Q: The target is a Bifidobacterium acetyltransferase of the GNAT family.

Target sequence: MLTWVRSFFFAYEMLPADCLALTYHSPGVVVGRLKIGEWSGVYGMDGLQHSQSLDAAIIRRLGVEDVGLLRGLSIETYTDTFDGTSSDADMQKFLESTYSETALREELANSESMFFLLSLPVPGENCEDDGGRKGGERGGIPAGYMKLNFGDAQIEDMGPDAMEIQRLYIRVPFKGCGLGSRLMDLALQTARERGLRKVWLGVWECNEPAKRFYACKGFERVGEHVFWQGDDKQTDYLMAREV

Starting minibinder sequence: QMSKKLEQLKQIMEVYLEYITTPESFEAFKEMFVRLFKENGDPDDLEFFQEIMEEIQEKFEEKLEEKELQ

Structure prediction before any mutation:
Amino acid sequence: MLTWVRSFFFAYEMLPADCLALTYHSPGVVVGRLKIGEWSGVYGMDGLQHSQSLDAAIIRRLGVEDVGLLRGLSIETYTDTFDGTSSDADMQKFLESTYSETALREELANSESMFFLLSLPVPGENCEDDGGRKGGERGGIPAGYMKLNFGDAQIEDMGPDAMEIQRLYIRVPFKGCGLGSRLMDLALQTARERGLRKVWLGVWECNEPAKRFYACKGFERVGEHVFWQGDDKQTDYLMAREV
Amino acid sequence: QMSKKLEQLKQIMEVYLEYITTPESFEAFKEMFVRLFKENGDPDDLEFFQEIMEEIQEKFEEKLEEKELQ
């Protein structure tokens, strides 16, 4: 049961912006003088990462009160990642069981799991002055989320000092903007703060961009796990790194 | 046709617009994306970007009208 769910939860994350300084190269754009109204190239796919809005990205922990937000994000990012890999009926059955409000409330209430939301500031709003918003905890435009597991919440036994990244998703428009790296940095920091020595995840064998992202973050293949996608035998790589 | 980078920028702007509820935030939103395009955009996309900004203006005006009816 959970093996199938785990295999589908690791979202593809674009890597180039996180691992390389990207320069948009067009001979007509990069060289020569440009008039006002003519443009040089975009800073790769991470042009928004260098904007003040992306630099001010907010990460907060989710609680049970966030179940509606989390459900919407989970359905969106899962559908975007796995559309076309199963029948509509199988997709609907999965969404109704795994991303039900009941199921997500149980995950949010589990003391051995943590969910984080990454949000972007709304333009024209003052981050320091959110008194008009009361609560101050929700603000912003949701861009991605992450689920971390500890102890018995982990799906594989990777040792007593391990933490699992079960879900790390960036909404499609925001991929390639360095936001996956922001969530990964928090995951690694969380493991260190808890005195853990290893972080691990599963990634679908055919998910080349995700494998490149994790390799760039220092993860190495340490094993594999077979799962079934309908009648297709599929393989997840187990990847890990020390913290 | 517009570049893939401008297509991505359009999608980003559409997500942002879902959270823009006041004229003040909308002006800041427009300034942010106009500045981004001016500093980083492909000149071949200029006409498409202008069309996107017009579409975004119309969507925001519709959003304000819907709010007033509620």
């Amino acid at each position: 049961m959970l093996t199938w769910v785990r295999s589908f939860f690791f979202a593809y994350e674009m890597l180039p912006a996180d691992c390389l300084a990207l320069t948009y190269h067009s001979p007509g754009v990069v060289v020569g003088r440009l008039k006002i109204g003519e443009w040089s190239g975009v800073y790769g796919m991470d042009g928004l990462q260098h904007s003040q809005s992306l630099d001010a990205a907010i990460i907060r922990r989710l609680g049970v009160e966030d179940v509606g937000l989390l459900r919407g994000l989970s359905i969106e990012t899962y559908t975007d990642t796995f559309d076309g890999t199963s029948s509509d009926a199988d997709m609907q059955k999965f969404l109704e069981s795994t991303y039900s409000e009941t199921a997500l409330r149980e995950e949010l209430a589990n003391s051995e799991s943590m969910f984080f939301l990454l949000s972007l500031p709304v333009p024209g709003e003052n981050c320091e002055d959110d008194g008009g918003r009361k609560g101050g905890e929700r603000g912003g435009i949701p861009a991605g989320y992450m689920k971390l597991n500890f102890g018995d919440a982990q799906i594989e036994d990777m040792g007593p000092d391990a933490m699992e990244i079960q879900r790390l998703y960036i909404r499609v428009p925001f991929k390639g903007c360095g936001l996956g790296s922001r969530l990964m940095d928090l995951a690694l920091q969380t493991a260190r703060e808890r005195g853990l020595r290893k972080v691990w995840l599963g990634v679908w064998e055919c998910n080349e961009p995700a494998k490149r992202f994790y390799a760039c973050k220092g993860f190495e293949r340490v094993g594999e796990h077979v799962f079934w996608q309908g009648d297709d035998k599929q393989t997840d790589y187990l990847m890990a790194r020390e913290v | 046709q517009m570049s893939k980078k401008l297509e991505q920028l359009k999608q980003i702007m559409e997500v942002y617009l879902e959270y823009i509820t006041t004229p003040e935030s909308f002006e800041a939103f427009k300034e942010m994306f106009v500045r981004l395009f001016k500093e980083n955009g492909d000149p071949d996309d200029l006409e498409f970007f202008q069309e996107i900004m017009e579409e975004i203006q119309e969507k925001f005006e519709e959003k304000l009208e819907e709010k007033e009816l509620q």

A: Every structure and binding outcome here is predicted by modelling, not measured.

Q: The first mutant is Y19M. Tyr19, in the binder's first helix, rests against target Ile141 and Pro142. Does this replacement make the binder stick better?

A: No, predicted binding is far worse, so the starting design stays. The mutant cannot be placed reliably on the target. A slim, flexible methionine probably cannot cover this nonpolar patch as the tyrosine ring does.

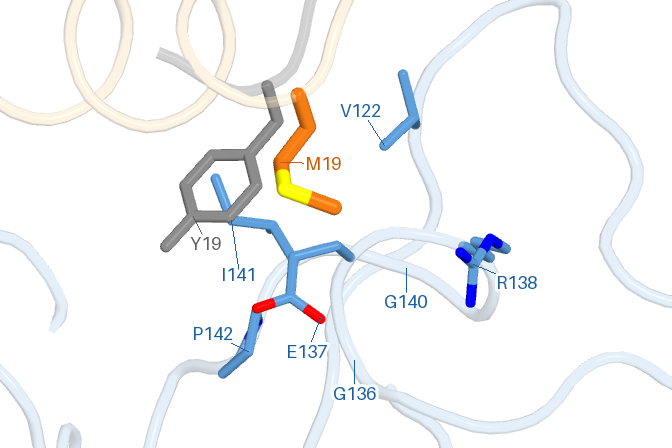
Y19M near target Ile141 and Pro142, with the old side chain gray, the new one orange and target residues blue. Dashes in these pictures mark polar contacts in a single prediction; the text follows the consensus of the predictions, so the two can differ.

Q: Next come I12V, Y16R, F37H and L46R together. Binder Ile12 touches target Pro173 and Phe174; Tyr16 touches target Leu120, Pro123, Ile141 and Phe174; Phe37 meets target Trp39; Leu46 has no lasting contact. Do these replacements damage the interface?

A: Yes, predicted binding suffers badly, and they are dropped. No dependable binding arrangement emerges. Putting a charged arginine among Tyr16's nonpolar partners is a plausible cause, but its effect cannot be separated from the others.

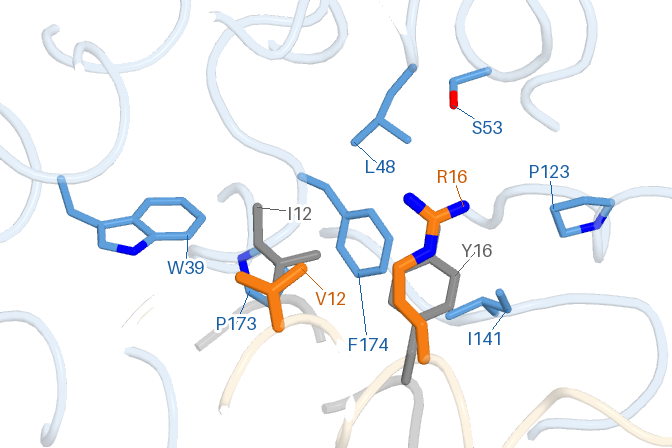
Y16R and I12V with target Pro123, Ile141, Pro173 and Phe174.

Q: Ser25, in the binder's second helix, hydrogen-bonds to the backbone of target Pro123. Up, down or flat: how does S25K affect binding?

A: Up, by prediction, making this the best design so far. Lys25 lies against target Glu125 and forms a salt bridge with it. The binder shifts, and its Leu36 loses contact with target Leu48. The charge pair, made possible by lysine's long reach, probably outweighs both that loss and the old hydrogen bond.

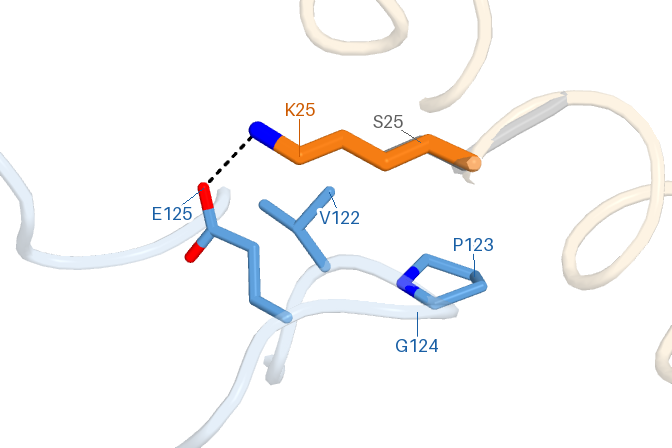
S25K with target Pro123 and Glu125, the old binder overlaid on the new pose.

Q: With Lys25 carried forward, consider R35K. Binder Arg35, also in the second helix, has no regular partner on the target. What is the predicted effect on complex formation?

A: It is predicted to be essentially unaffected, so Arg35 stays. The binder moves and Lys35 meets target Leu48, but exchanging one long, positive side chain for another seems to bring no net gain.

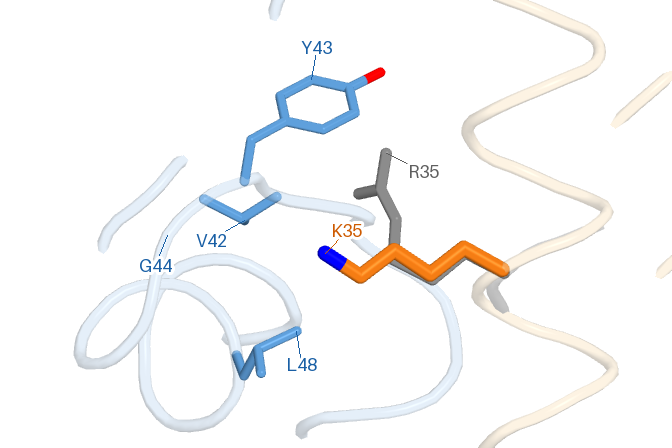
R35K with target Tyr43 and Leu48, the old binder overlaid on the new pose.

Q: Does R35H, replacing that same free arginine, make the association less stable?

A: Yes, the modelled association is less stable, and the mutant is set aside. His35 only grazes target Val42 and Tyr43. As the binder repositions, its Lys5 reaches target Glu38 and its Leu36 reaches target Trp39 and Ser40. Since lysine is tolerated here, the shorter, mostly neutral histidine may lack useful length or charge.

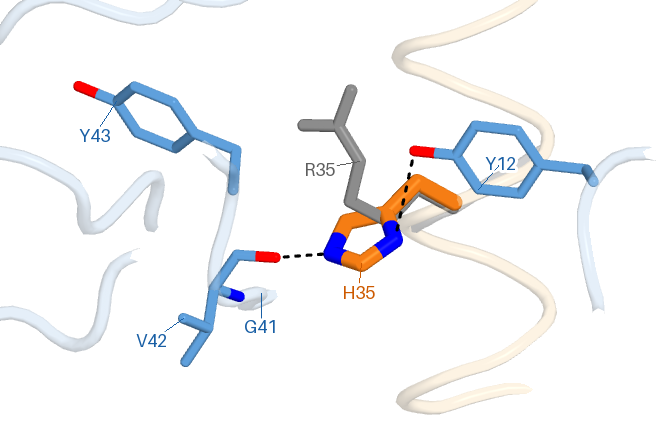
R35H with target Val42 and Tyr43, the old binder overlaid on the new pose.

Q: V34T, R35N, K38I and Q50K alter positions in the binder's second and third helices, none in sustained contact with the target. Does this mutant stick better?

A: No, it is predicted to bind worse and is not kept. None of the new side chains engages the target, although a shift pairs binder Lys25 with target Asp130 and brings binder Leu36 against target Trp39. These contacts do not explain the decline.

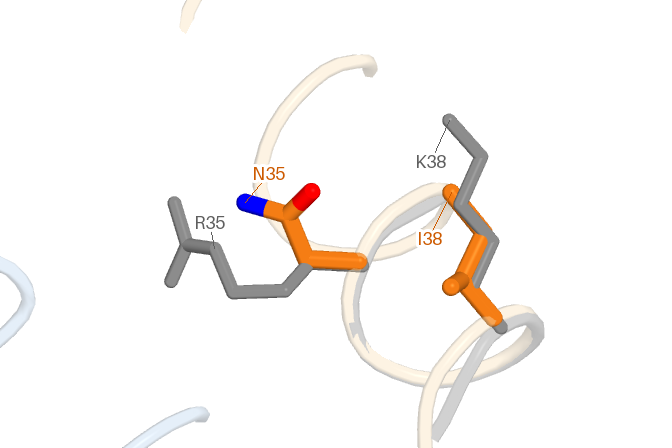
R35N and K38I, with no target residue near enough to draw.

Q: Met53, in the binder's third helix, makes no consistent target contact. Does M53E damage the interface?

A: No, binding is expected to hold, though without a gain Met53 stays. The binder shifts, but Glu53 finds no partner either, which may be why the added charge matters little.

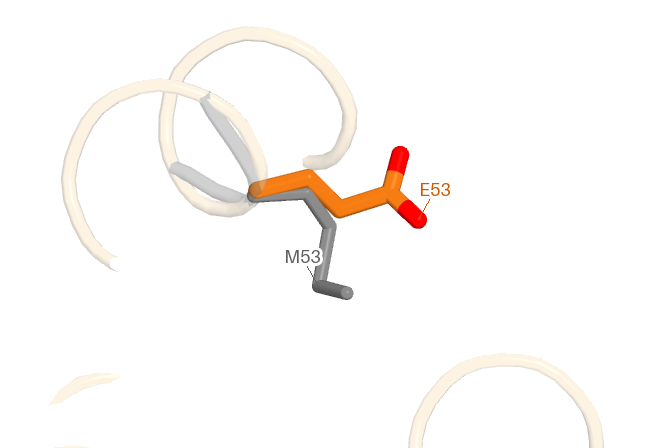
M53E, with no target residue near enough to draw.

Q: Y19I replaces the binder tyrosine lying on target Ile141 and Pro142. Is binding up, down or flat?

A: Down sharply in the prediction, so Tyr19 remains. The model finds no convincing placement for this mutant. Isoleucine, like methionine, is nonpolar, so hydrophobicity alone seems insufficient. The site may need tyrosine's flat shape, its reach or its hydroxyl.

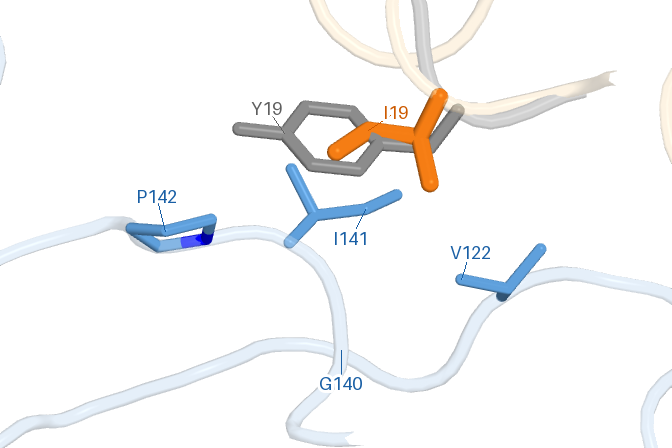
Y19I overlaid on the earlier pose, near target Val122, Ile141 and Pro142.

Q: Ile12, in the binder's first helix, sits against target Pro173 and Phe174. What does I12D do to complex formation?

A: Complex formation is predicted to be strongly disfavoured, and Ile12 is retained. There is no reliable bound structure to inspect. Aspartate probably removes nonpolar packing while placing a charge where neither of those target rings can compensate for the water it would shed.

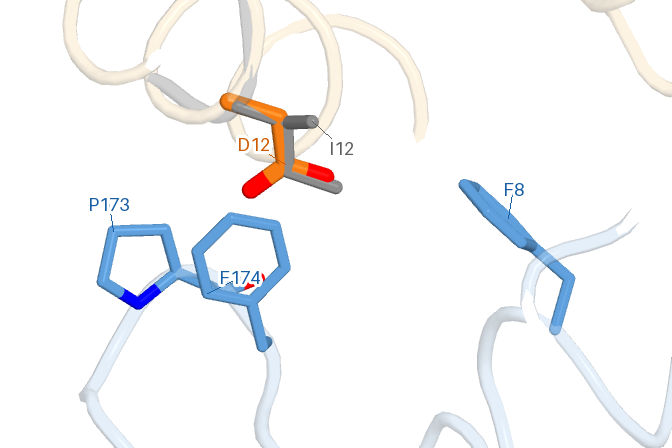
I12D overlaid on the earlier pose, near target Pro173 and Phe174.

Q: Gln50, in the binder's third helix, has no settled contact with the target. Does Q50H make the association less stable?

A: No, computed stability is about the same, and the best design so far is unchanged. The pose moves, but His50 also stays unengaged, so this polar exchange probably has little to disturb.

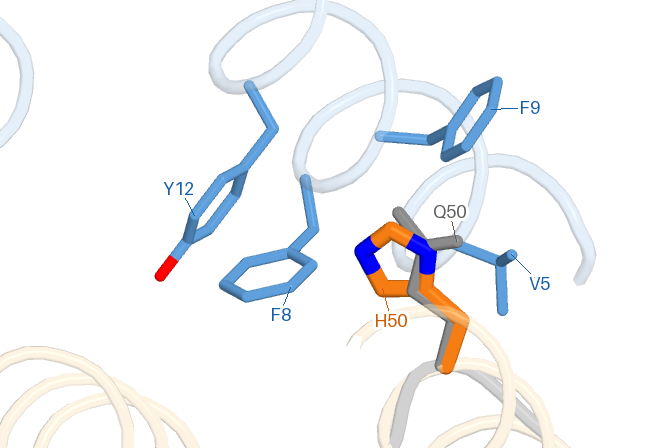
Q50H with target Val5, Phe8, Phe9 and Tyr12, the old binder overlaid on the new pose.

Q: Leu46, in the same binder helix, also lacks a steady partner. Does L46H make the binder stick better?

A: No, predicted binding stays roughly where it was, and Leu46 is kept. Despite a shift of the binder, His46 makes no lasting contact, which suggests this position contributes little to the interface.

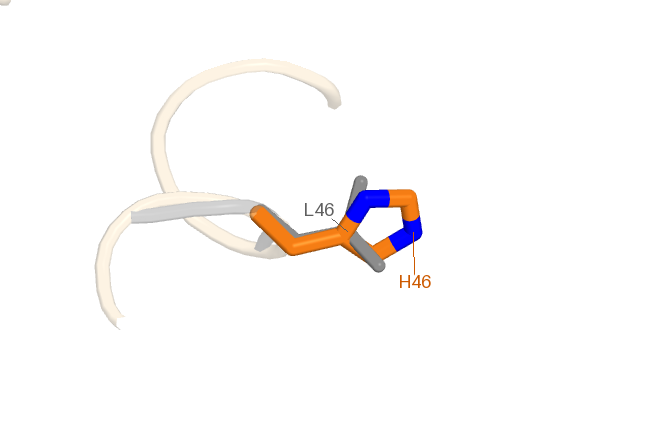
L46H, with no target residue near enough to draw.

Q: The next mutant combines E31R, R35L, K38Q and Q50I, all at binder positions without persistent target contacts. Does it damage the interface?

A: Yes, binding is predicted to suffer, so it is discarded. Binder Leu35 meets target Tyr43, Gln38 meets target Leu20, and Ile50 meets target Val5 and Arg6, while Arg31 brushes target Phe8 and Tyr12. In the shifted pose, binder Lys30 reaches target Trp4 and Val34 reaches target Phe8 and Phe9, but binder Phe29 leaves target Pro123. The new contacts may not repay that lost packing, though no single replacement can be blamed.

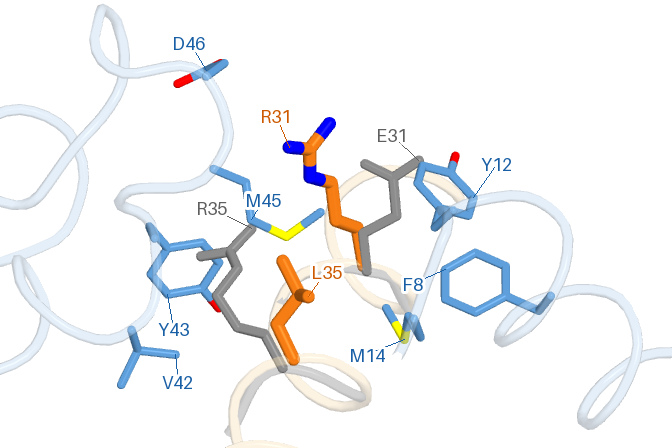
R35L and E31R with target Phe8, Tyr12 and Tyr43, the old binder overlaid on the new pose.

Q: Now take Q8F, Y19W, K38M and E39F. Binder Gln8 hydrogen-bonds to the backbone of target Pro173 and Lys175, and Tyr19 covers target Ile141 and Pro142. Binder Lys38 and Glu39 have no regular contacts. Up, down or flat?

A: Far down, as modelled, and nothing is carried forward. The mutant has no trustworthy bound pose. Phenylalanine cannot make glutamine's side-chain hydrogen bonds, and tryptophan, though aromatic, may be too bulky for Tyr19's place. Either could contribute, as could the other replacements.

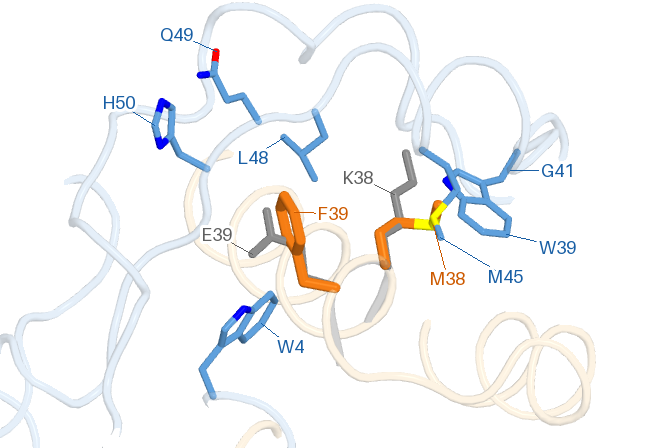
E39F and K38M overlaid on the earlier pose, near target Trp39, Met45 and Leu48.

Q: What is predicted for complex formation with K5G, V15L, I20T and R35Q? Binder Val15 leans on target Phe174, and Ile20, in a binder loop, skims target Val122 and Pro123. Binder Lys5 and Arg35 have no firm contacts.

A: Complex formation is predicted to be disfavoured, so the best design so far stands. Leu15 spreads across target Arg171, Pro173 and Phe174, Gly5 grazes target Ile36 and Gly37, and binder Leu9 gains target Ile36. Thr20 and Gln35 are unengaged, however, and the shift takes binder Phe29 off target Pro123. A looser hold on that proline, or glycine weakening the first helix, might be responsible.

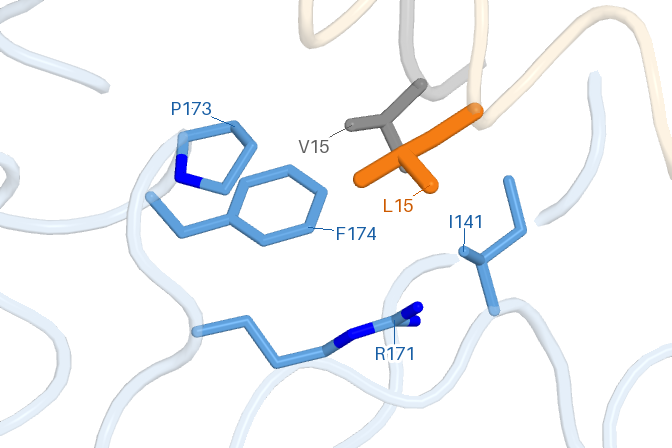
V15L with target Arg171, Pro173 and Phe174.

Q: Consider Q11A, K30Q, M32L and E58A. Binder Gln11 touches target Pro173 and Met32 touches target Pro123, while binder Lys30 and Glu58 have no stable partners. Does this mutant make the association less stable?

A: No, the association is predicted to be more stable, and this becomes the best design so far. Ala11 still touches target Pro173, Leu32 now meets target Gln52, and Gln30 brushes target Tyr43. The binder shifts so that its Ile20 settles onto target Pro123. A closer fit there may help, but the gain belongs to the replacements as a group.

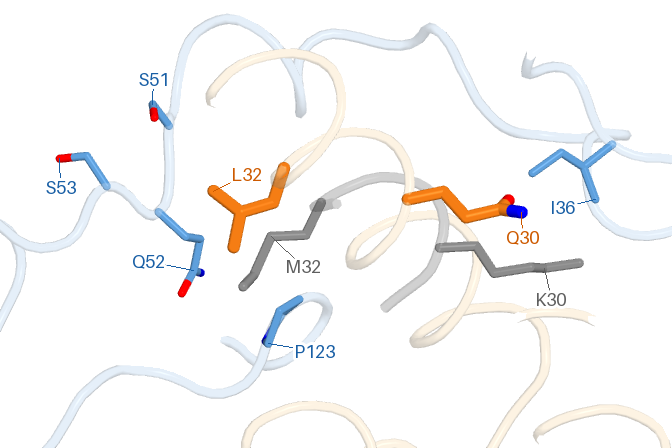
M32L and K30Q with target Ile36, Gln52 and Pro123.

Q: Which design is best overall?

A: That last mutant, carrying Q11A, S25K, K30Q, M32L and E58A. It is predicted to bind far better than the starting design, with a confidently modelled interface.

Final sequence: QMSKKLEQLKAIMEVYLEYITTPEKFEAFQELFVRLFKENGDPDDLEFFQEIMEEIQAKFEEKLEEKELQ

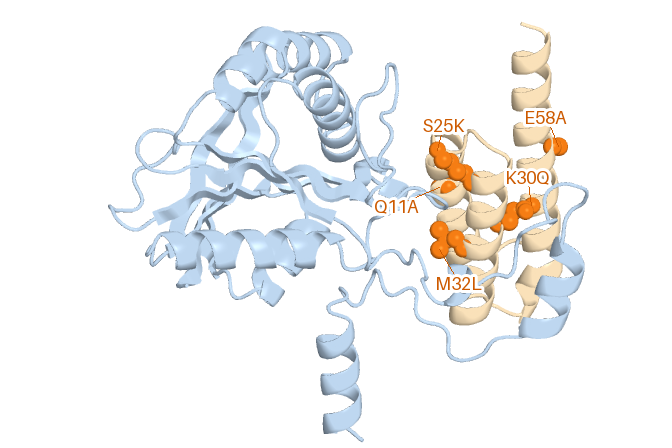
The final complex, with the target pale blue, the binder pale orange and side chains that differ from the start as orange spheres.

Q: What does this target want from a binder?

A: The predictions favour a nonpolar face on the binder's first helix. Aliphatic Ile12 and Val15 cover the target's Pro173 and Phe174 patch. Aromatic Tyr16 spans target Leu120, Pro123, Ile141 and Phe174, and Tyr19 lies on target Val122, Ile141 and Pro142. Beside them, Gln8 supplies hydrogen bonds to the target backbone, and a small alanine suffices at binder position 11.

They also favour surrounding target Pro123 with the binder's nonpolar Ile20, Ala28 and Phe29, and offering target Glu125 a long, positive side chain from position 25, the only gain traced to a single replacement. Binder position 35 fares best with arginine or lysine, whereas 46, 50 and 53 tolerate the single polar replacements tried.

The predictions argue against charge in the nonpolar face, at binder position 12 and probably 16, against exchanging Tyr19 for a nonaromatic side chain, and against gathering peripheral contacts at the expense of packing around target Pro123.